# A minibinder against a DUF956 family protein, side chain by side chain

The starting design was an 88-residue minibinder that laid two helices across the strands and loops of its target, a DUF956 family protein. Every structure here was computed, and every verdict on binding came from a prediction rather than a measurement.

Target sequence: MIAPRTSRALNAQTELTTRGNLLQGPLPRPGTWELGETGIDFVPEDPARGRTQVRWEDVDEVRCDIVREHVRSLTVETVTGERAVMIAADSLGVLRTIAAHVGRDRLVDVNAAG

Starting binder: MTKKEKVFEYYLREILKALTYTLVEQSKKGEKDPEQTTYDVMDISIENYEEYIKSKGWTKEEVDKYVKMLDKELKKGLKKLIKEVEKQ

Co-folded model of the target and the binder:
């Protein structure tokens, strides 16, 4: 479940911080990804906007858009069907961190489906 | 200027702002290949724009026209931004 926008940090301890963009509509929103013990926390560059947060327990599937070993994006889908597209400078770090928390069986390489 | 041209100009401006923030922030942190993430944002933004205007009932001809225009203008703007960052 993607949490309502808030200024409050999701993770007491952050395991990975990397710049990137969140896409939940047609416009990219630049900011910072903070991944930690509790989940995925997007801190927008514009401080007037709230954080977008997904707890690990709410992650249903993560679609990985991998082209020639490059992770172009990661689409996180929650158990309620909400989706967020993640683009991150340290995309491999993000992928590894997500896999460690939700398990590799929830990760799908969208370009390997053939 | 038509309504569809106004929508295009709005999205072009907002996507370029996001590309600028993305490129600048990566350059500040000394990340390797800061252009790649910025290109990823551009490419996926164009894909999402296409889906968006299709969902609004734009004709195939309009979709093809404006997606091509967005791609051209974003590439032009990004090349300029990269040159400006390289001067610093």
């Amino acid at each position: 479940m993607i949490a309502p926008r808030t200024s409050r940090a999701l993770n007491a301890q952050t395991e990975l911080t990397t710049r990137g963009n969140l896409l939940q509509g047609p416009l990219p929103r630049p900011g910072t990804w903070e991944l930690g013990e509790t989940g995925i926390d997007f801190v927008p560059e514009d401080p007037a906007r709230g954080r977008t947060q997904v707890r690990w327990e709410d992650v249903d599937e993560v679609r990985c858009d991998i082209v020639r070993e490059h992770v172009r994006s990661l689409t996180v889908e929650t158990v309620t069907g909400e989706r967020a597209v993640m683009i991150a400078a340290d995309s491999l770090g993000v992928l590894r961190t997500i896999a460690a928390h939700v398990g590799r069986d929830r990760l799908v390489d969208v370009n390997a489906a053939g | 200027m038509t309504k569809k041209e106004k929508v295009f100009e709005y999205y072009l401006r907002e996507i370029l702002k996001a590309l600028t923030y993305t490129l600048v922030e990566q350059s500040k942190k000394g990340e390797k290949d800061p252009e790649q993430t910025t290109y990823d944002v551009m490419d996926i933004s164009i894909e999402n724009y296409e889906e968006y205007i299709k969902s609004k009932g734009w004709t195939k001809e309009e979709v093809d026209k404006y997606v091509k225009m967005l791609d051209k203008e974003l590439k032009k703007g990004l090349k300029k931004l990269i040159k400006e960052v390289e001067k610093q």

Both binder helices met the target loop running from G25 to P28. Helix 1 also reached target R19, N21, P30 and E45, while helix 2 lay on the strands carrying target L23, H70, R72 and I87.

Each variant was built from, and compared with, the best design so far: the incumbent. Residues belong to the binder unless marked as the target's.

## The helix faces and their surroundings

A18N+T37E+E47D changed an alanine resting on target P28 and P30, a threonine grazing target I87, A88 and A89, and a glutamate paired with target R72. Checked in silico, it looked like a large downgrade. N18 hydrogen-bonded to target N21 and the backbone of P28, E37 also bonded to target N21, and D47 kept the salt bridge, but I15 lost target P28. Burying polar groups may have cost more than the new bonds repaid, though no single mutation could be blamed.

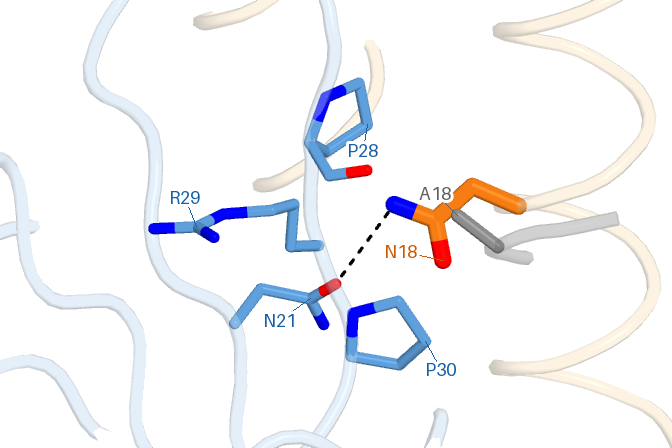
A18N beside target N21, P28 and P30, with the old side chain gray, the new one orange and target residues blue. These views use one predicted model apiece and draw its polar contacts as dashes; only those that persist from model to model count as bonds in the text.

Q26G removed a helix 1 side chain that only brushed target R19 and A89. It seemed to help predicted binding, and the variant became the incumbent. G26 itself hardly met the target, but E31, in the nearby binder loop, gained a salt bridge with target R19. Removing the glutamine probably made room for that pair.

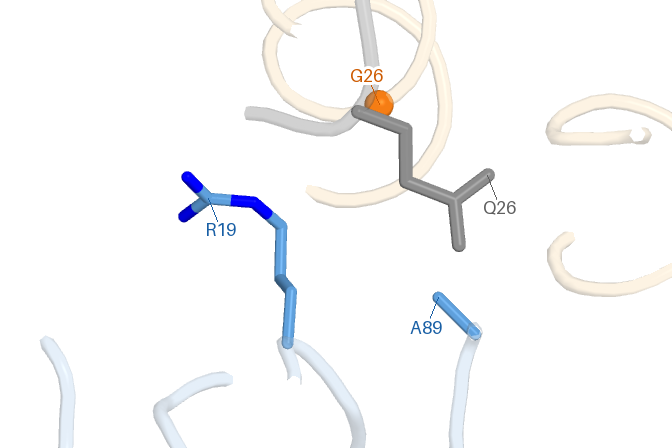
Q26G near target R19 and A89.

Y52M replaced a helix 2 ring lying against target P26. The predicted effect on binding was neutral, so Y52 stayed. Methionine covered the same proline, suggesting that a nonpolar surface served as well as an aromatic one.

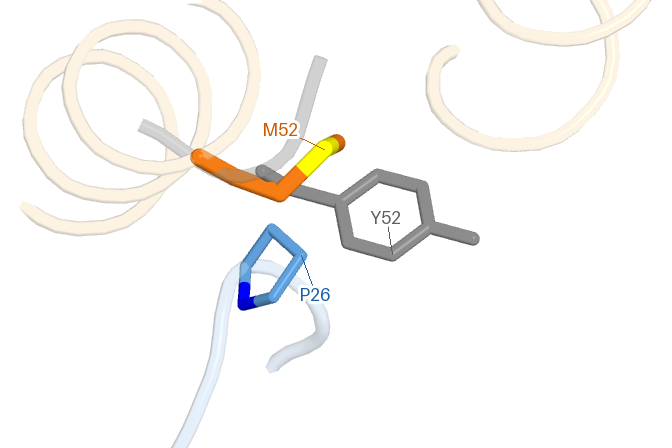
Y52M next to target P26.

T2S altered a residue near the binder's N terminus with no lasting target contact. No effect on affinity was expected from the model, and T2 was kept. Serine was equally uninvolved.

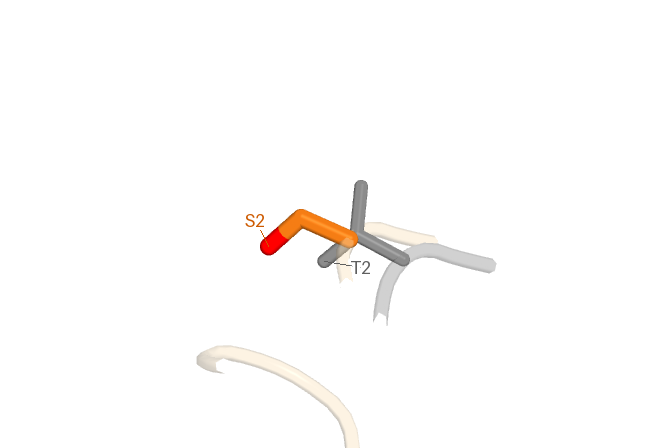
T2S, with no target residue close enough to draw.

## Around the target's proline loop

I15W+A18Y+S45D changed three residues that converged on target P28 from both helices. Predicted binding came out far weaker than for the incumbent. The variant could not be placed reliably on the target, so its contacts were unknown. Two large rings and a charge plausibly overfilled the space around the proline, but their effects were not separated.

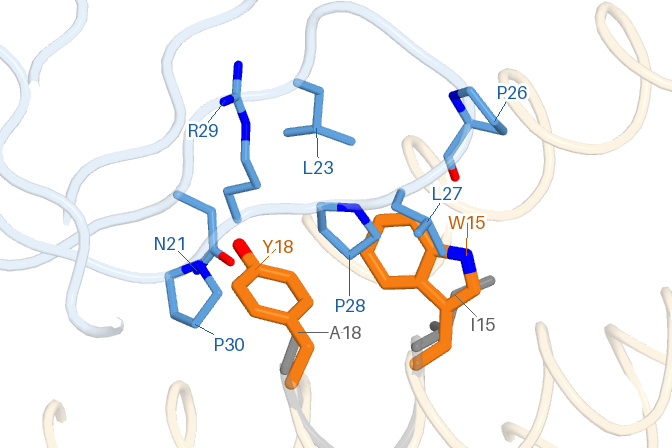
A18Y and I15W laid onto the incumbent's pose, with target N21, L23 and P26 through P30.

N48A removed a helix 2 amide that hydrogen-bonded to the backbone of target G25 and touched target P26. In its presence, modelled binding appeared greatly enhanced, and it joined Q26G in the incumbent. A48 gave up the hydrogen bond but still sat against target P26. Alanine favors helices and has no polar side chain to strip of water, which may have outweighed the lost bond.

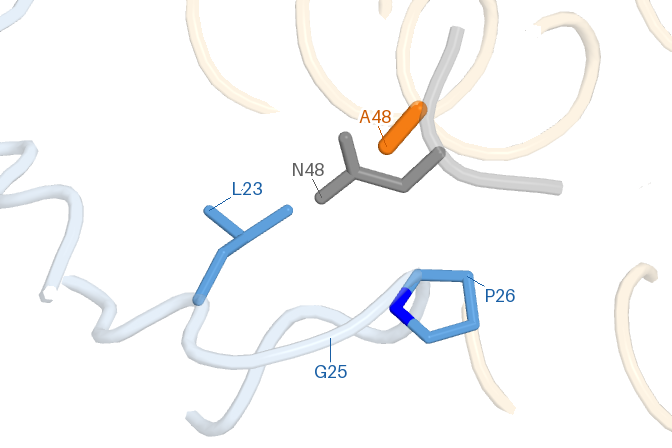
N48A beside target L23, G25 and P26.

## The target's arginines and the binder's outer surface

D43E lengthened a helix 2 aspartate that just reached target R72. In silico it looked like a wash, and the incumbent stood. E43 formed a salt bridge with that arginine, but water competes for exposed charges, which may explain the lack of benefit.

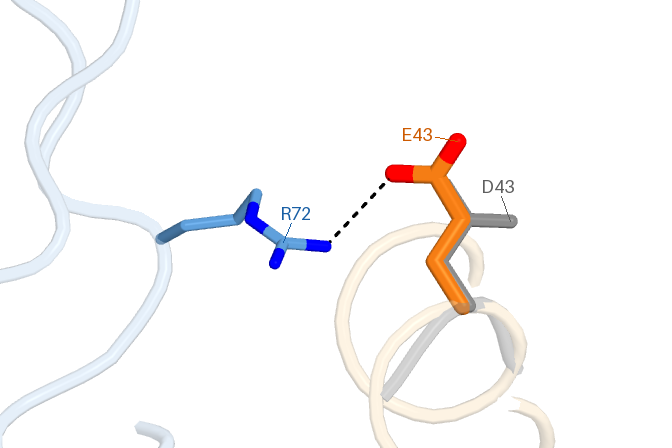
D43E next to target R72.

S27H put a ring at a helix 1 position that made no regular contact with the target. It seemed binding-neutral in the prediction and was not kept. Histidine found no partner either.

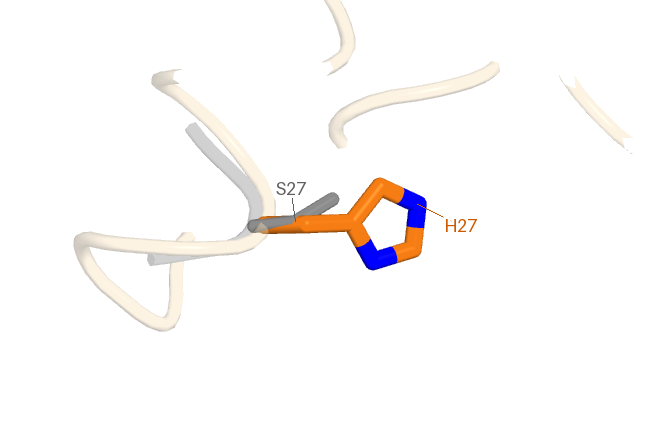
S27H, with no target residue within drawing range.

E31L replaced the loop glutamate that paired with target R19 and leaned on target A89. Its computed effect on binding was detrimental. Leucine still touched target R19 but could not complement its charge, so the missing salt bridge was the likely cost.

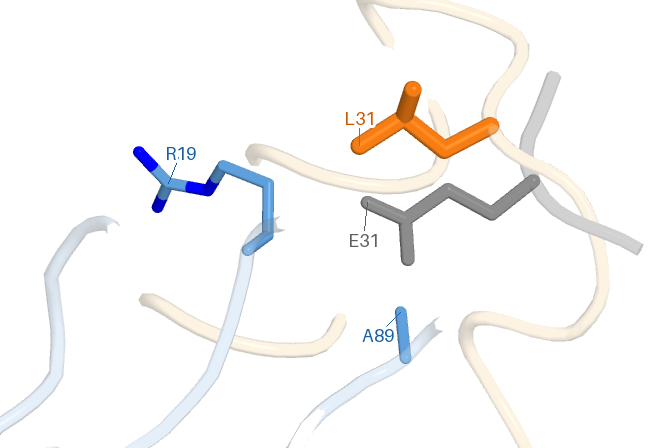
E31L with target R19 and A89.

E9K reversed a helix 1 charge outside the interface. The expected effect on affinity was nil, and E9 remained. Lysine likewise made no sustained contact with the target.

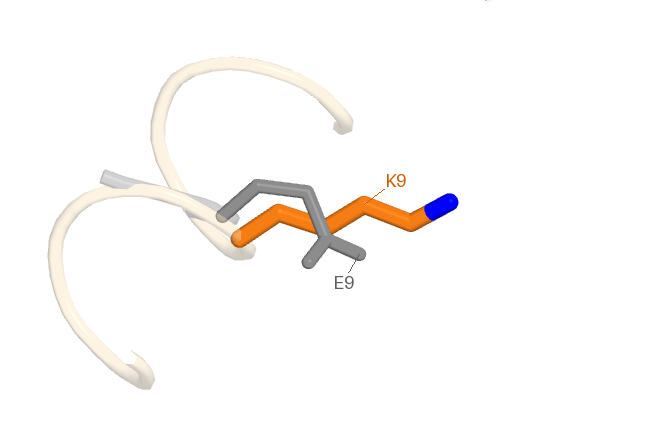
E9K, with no target residue near enough to show.

G26Q put glutamine back in place of the glycine that skimmed target R19. Predicted binding came out weaker than for the incumbent. Q26 made only glancing contact with target R19, G20 and A89, and E31 lost its salt bridge to target R19. This mirrored Q26G and supported the idea that glutamine obstructed the pair.

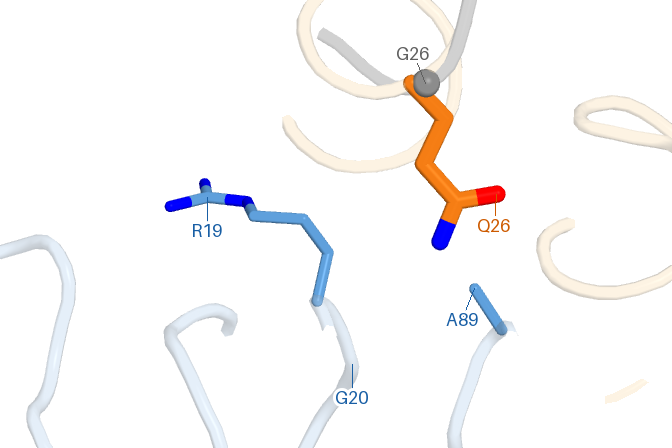
G26Q near target R19, G20 and A89.

K29R exchanged a helix 1 lysine sitting close to the similarly charged target R19. Modelled binding appeared unaffected, so K29 stayed. Arginine added some packing against target R19, but the like charges remained neighbors.

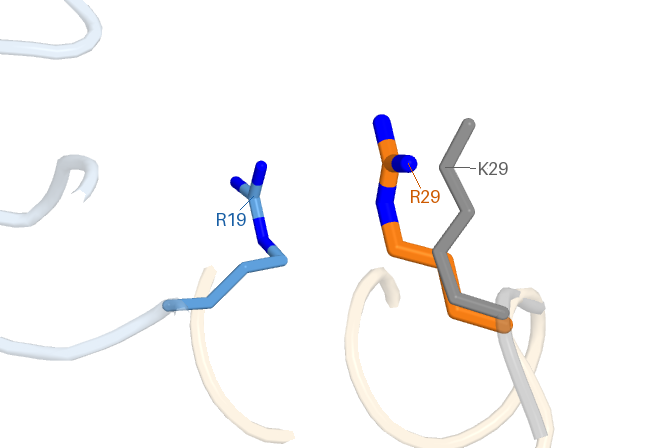
K29R beside target R19.

## Helix 2 across the target's strands

D43P substituted proline for the aspartate at the fringe of target R72. Checked computationally, it looked like a downgrade. P43 had no stable target contact, and E47 lost its salt bridge to target R72, although A48 picked up target L23. Proline lacks the backbone hydrogen that a helix relies on, so it may have distorted this stretch.

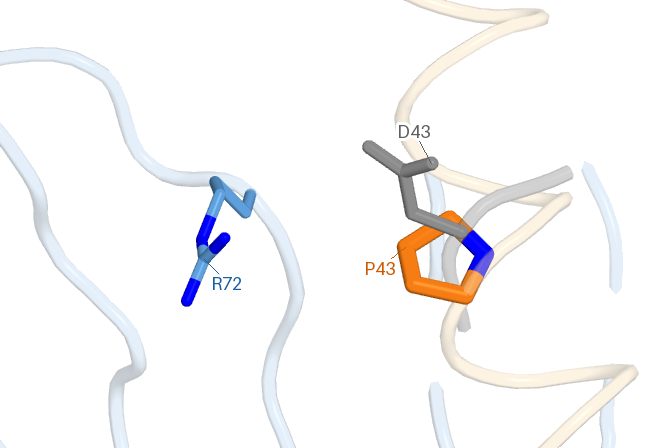
D43P near target R72.

Y11H+D43E+I44V changed a helix 1 tyrosine on target P26 and L27, the aspartate near target R72, and an isoleucine on target L23, S73 and I87. The set seemed to help predicted binding, and all three mutations entered the incumbent. H11 kept the tyrosine's partners, E43 paired with target R72, and V44 nestled against target L23, R72 and I87. Since D43E alone had been neutral, the gain probably involved Y11H, I44V or the combination.

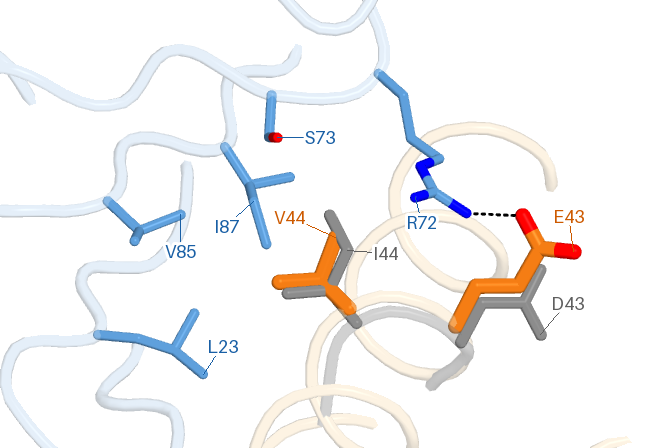
I44V and D43E among target L23, R72, S73, V85 and I87.

## Polar contacts at target E45, N21 and H70

Y21K replaced a helix 1 ring resting on target P30 and E45. Its predicted effect on binding was neutral, and Y21 was retained. Lysine kept both contacts and formed a salt bridge with target E45. However, E25 now lay near target E45, and K29 near target R19, so repulsion may have offset the gain.

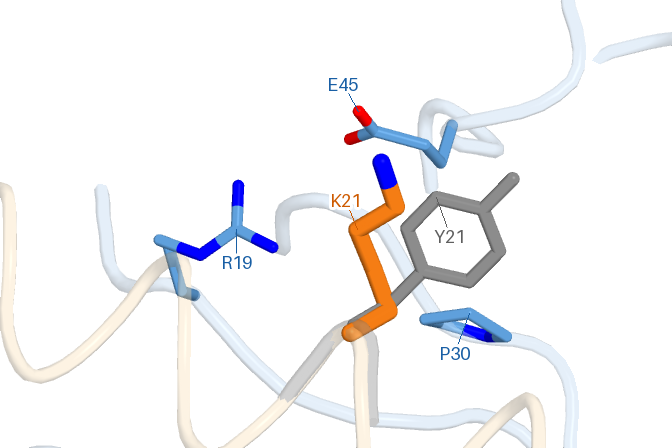
Y21K with target R19, P30 and E45.

T22K put a long, charged side chain where threonine had hydrogen-bonded to target N21. The expected effect on affinity was strongly detrimental. Lysine also made that bond, but I15 lost target P28, V41 lost target N21, and E31 lost its salt bridge to target R19. Such scattered losses suggested that accommodating lysine shifted the binder.

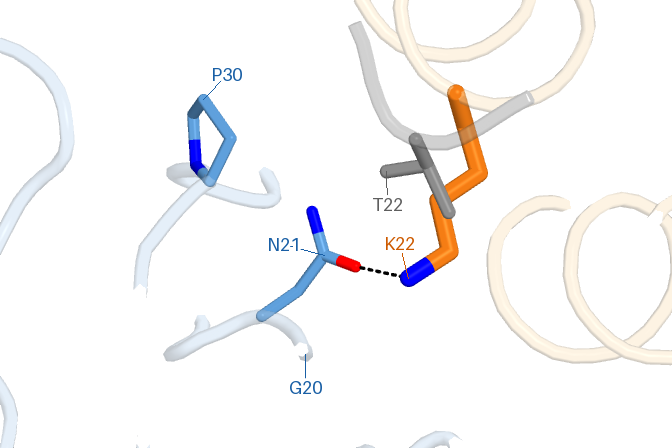
T22K beside target G20, N21 and P30.

Q36S shortened a helix 2 glutamine lying against target H70. Predicted binding came out about equal to that of the incumbent, which stayed. Serine scarcely reached the histidine, implying that this contact contributed little.

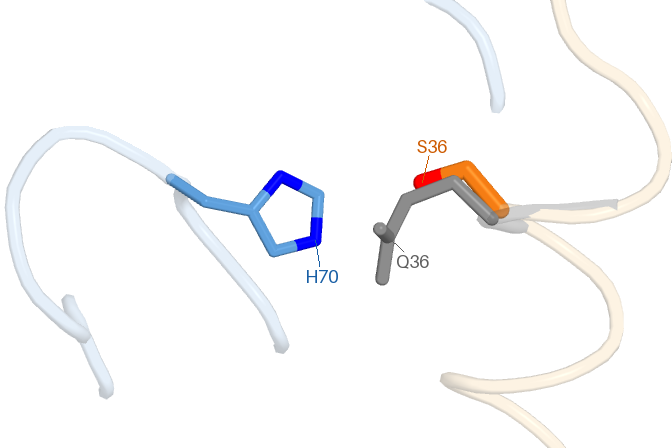
Q36S next to target H70.

T22H+D40M+E47S changed three polar contacts: T22's hydrogen bond to target N21, D40's to target H70, and E47's salt bridge with target R72, made near target D65. With these mutations, modelled binding appeared greatly diminished. H22 still bonded to target N21 and also pressed on target G20 and P30. M40 touched target H70, R72 and I87 without a hydrogen bond, and S47 fell out of contact. Crowding at position 22 or losing two acids near target R72 could each have contributed.

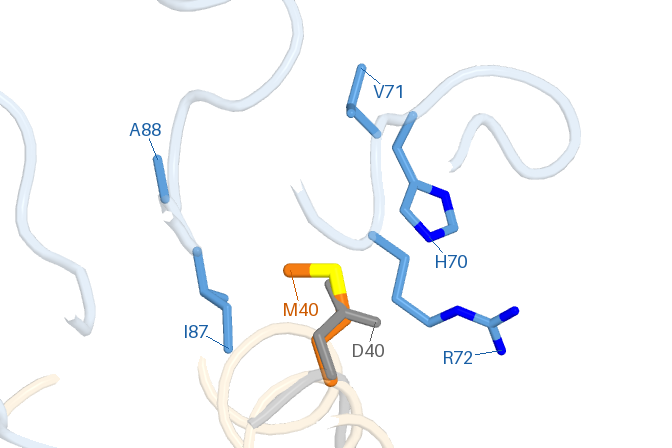
D40M among target H70, V71, R72, I87 and A88.

## What the target wants from a binder

The best design carried Y11H+Q26G+D43E+I44V+N48A. It was predicted to bind far better than the start, with a confidently modelled interface.

Final binder: MTKKEKVFEYHLREILKALTYTLVEGSKKGEKDPEQTTYDVMEVSIEAYEEYIKSKGWTKEEVDKYVKMLDKELKKGLKKLIKEVEKQ

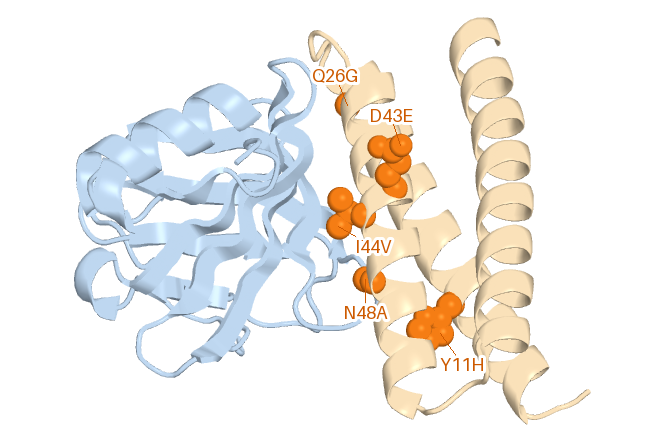
The final complex, with the target pale blue, the binder pale orange and side chains that differ from the start as orange spheres.

The predictions favored a close fit around the target's proline loop. Y10, H11 and E14 covered target L27, while I15, A18, V41 and S45 surrounded target P28. Against target P26, alanine was much preferred to asparagine at position 48, and either tyrosine or methionine served at 52. V41 and V44 supplied compact nonpolar contact with the target's strands.

Around that core, the predictions favored acids facing the target's arginines, most clearly E31 at target R19, with glycine at 26 apparently leaving it room. D40, E43 and E47 gathered at target R72, though the E43 bridge alone brought no gain. D40 also hydrogen-bonded to target H70, and a small threonine at 22 suited target N21.

The same predictions argued against lysine at 22, glutamine at 26, leucine at 31 and proline at 43. They also disfavored combinations that brought bulk or polar groups to target P28 or stripped acids from helix 2. An added hydrogen bond or salt bridge was no guarantee of better predicted binding.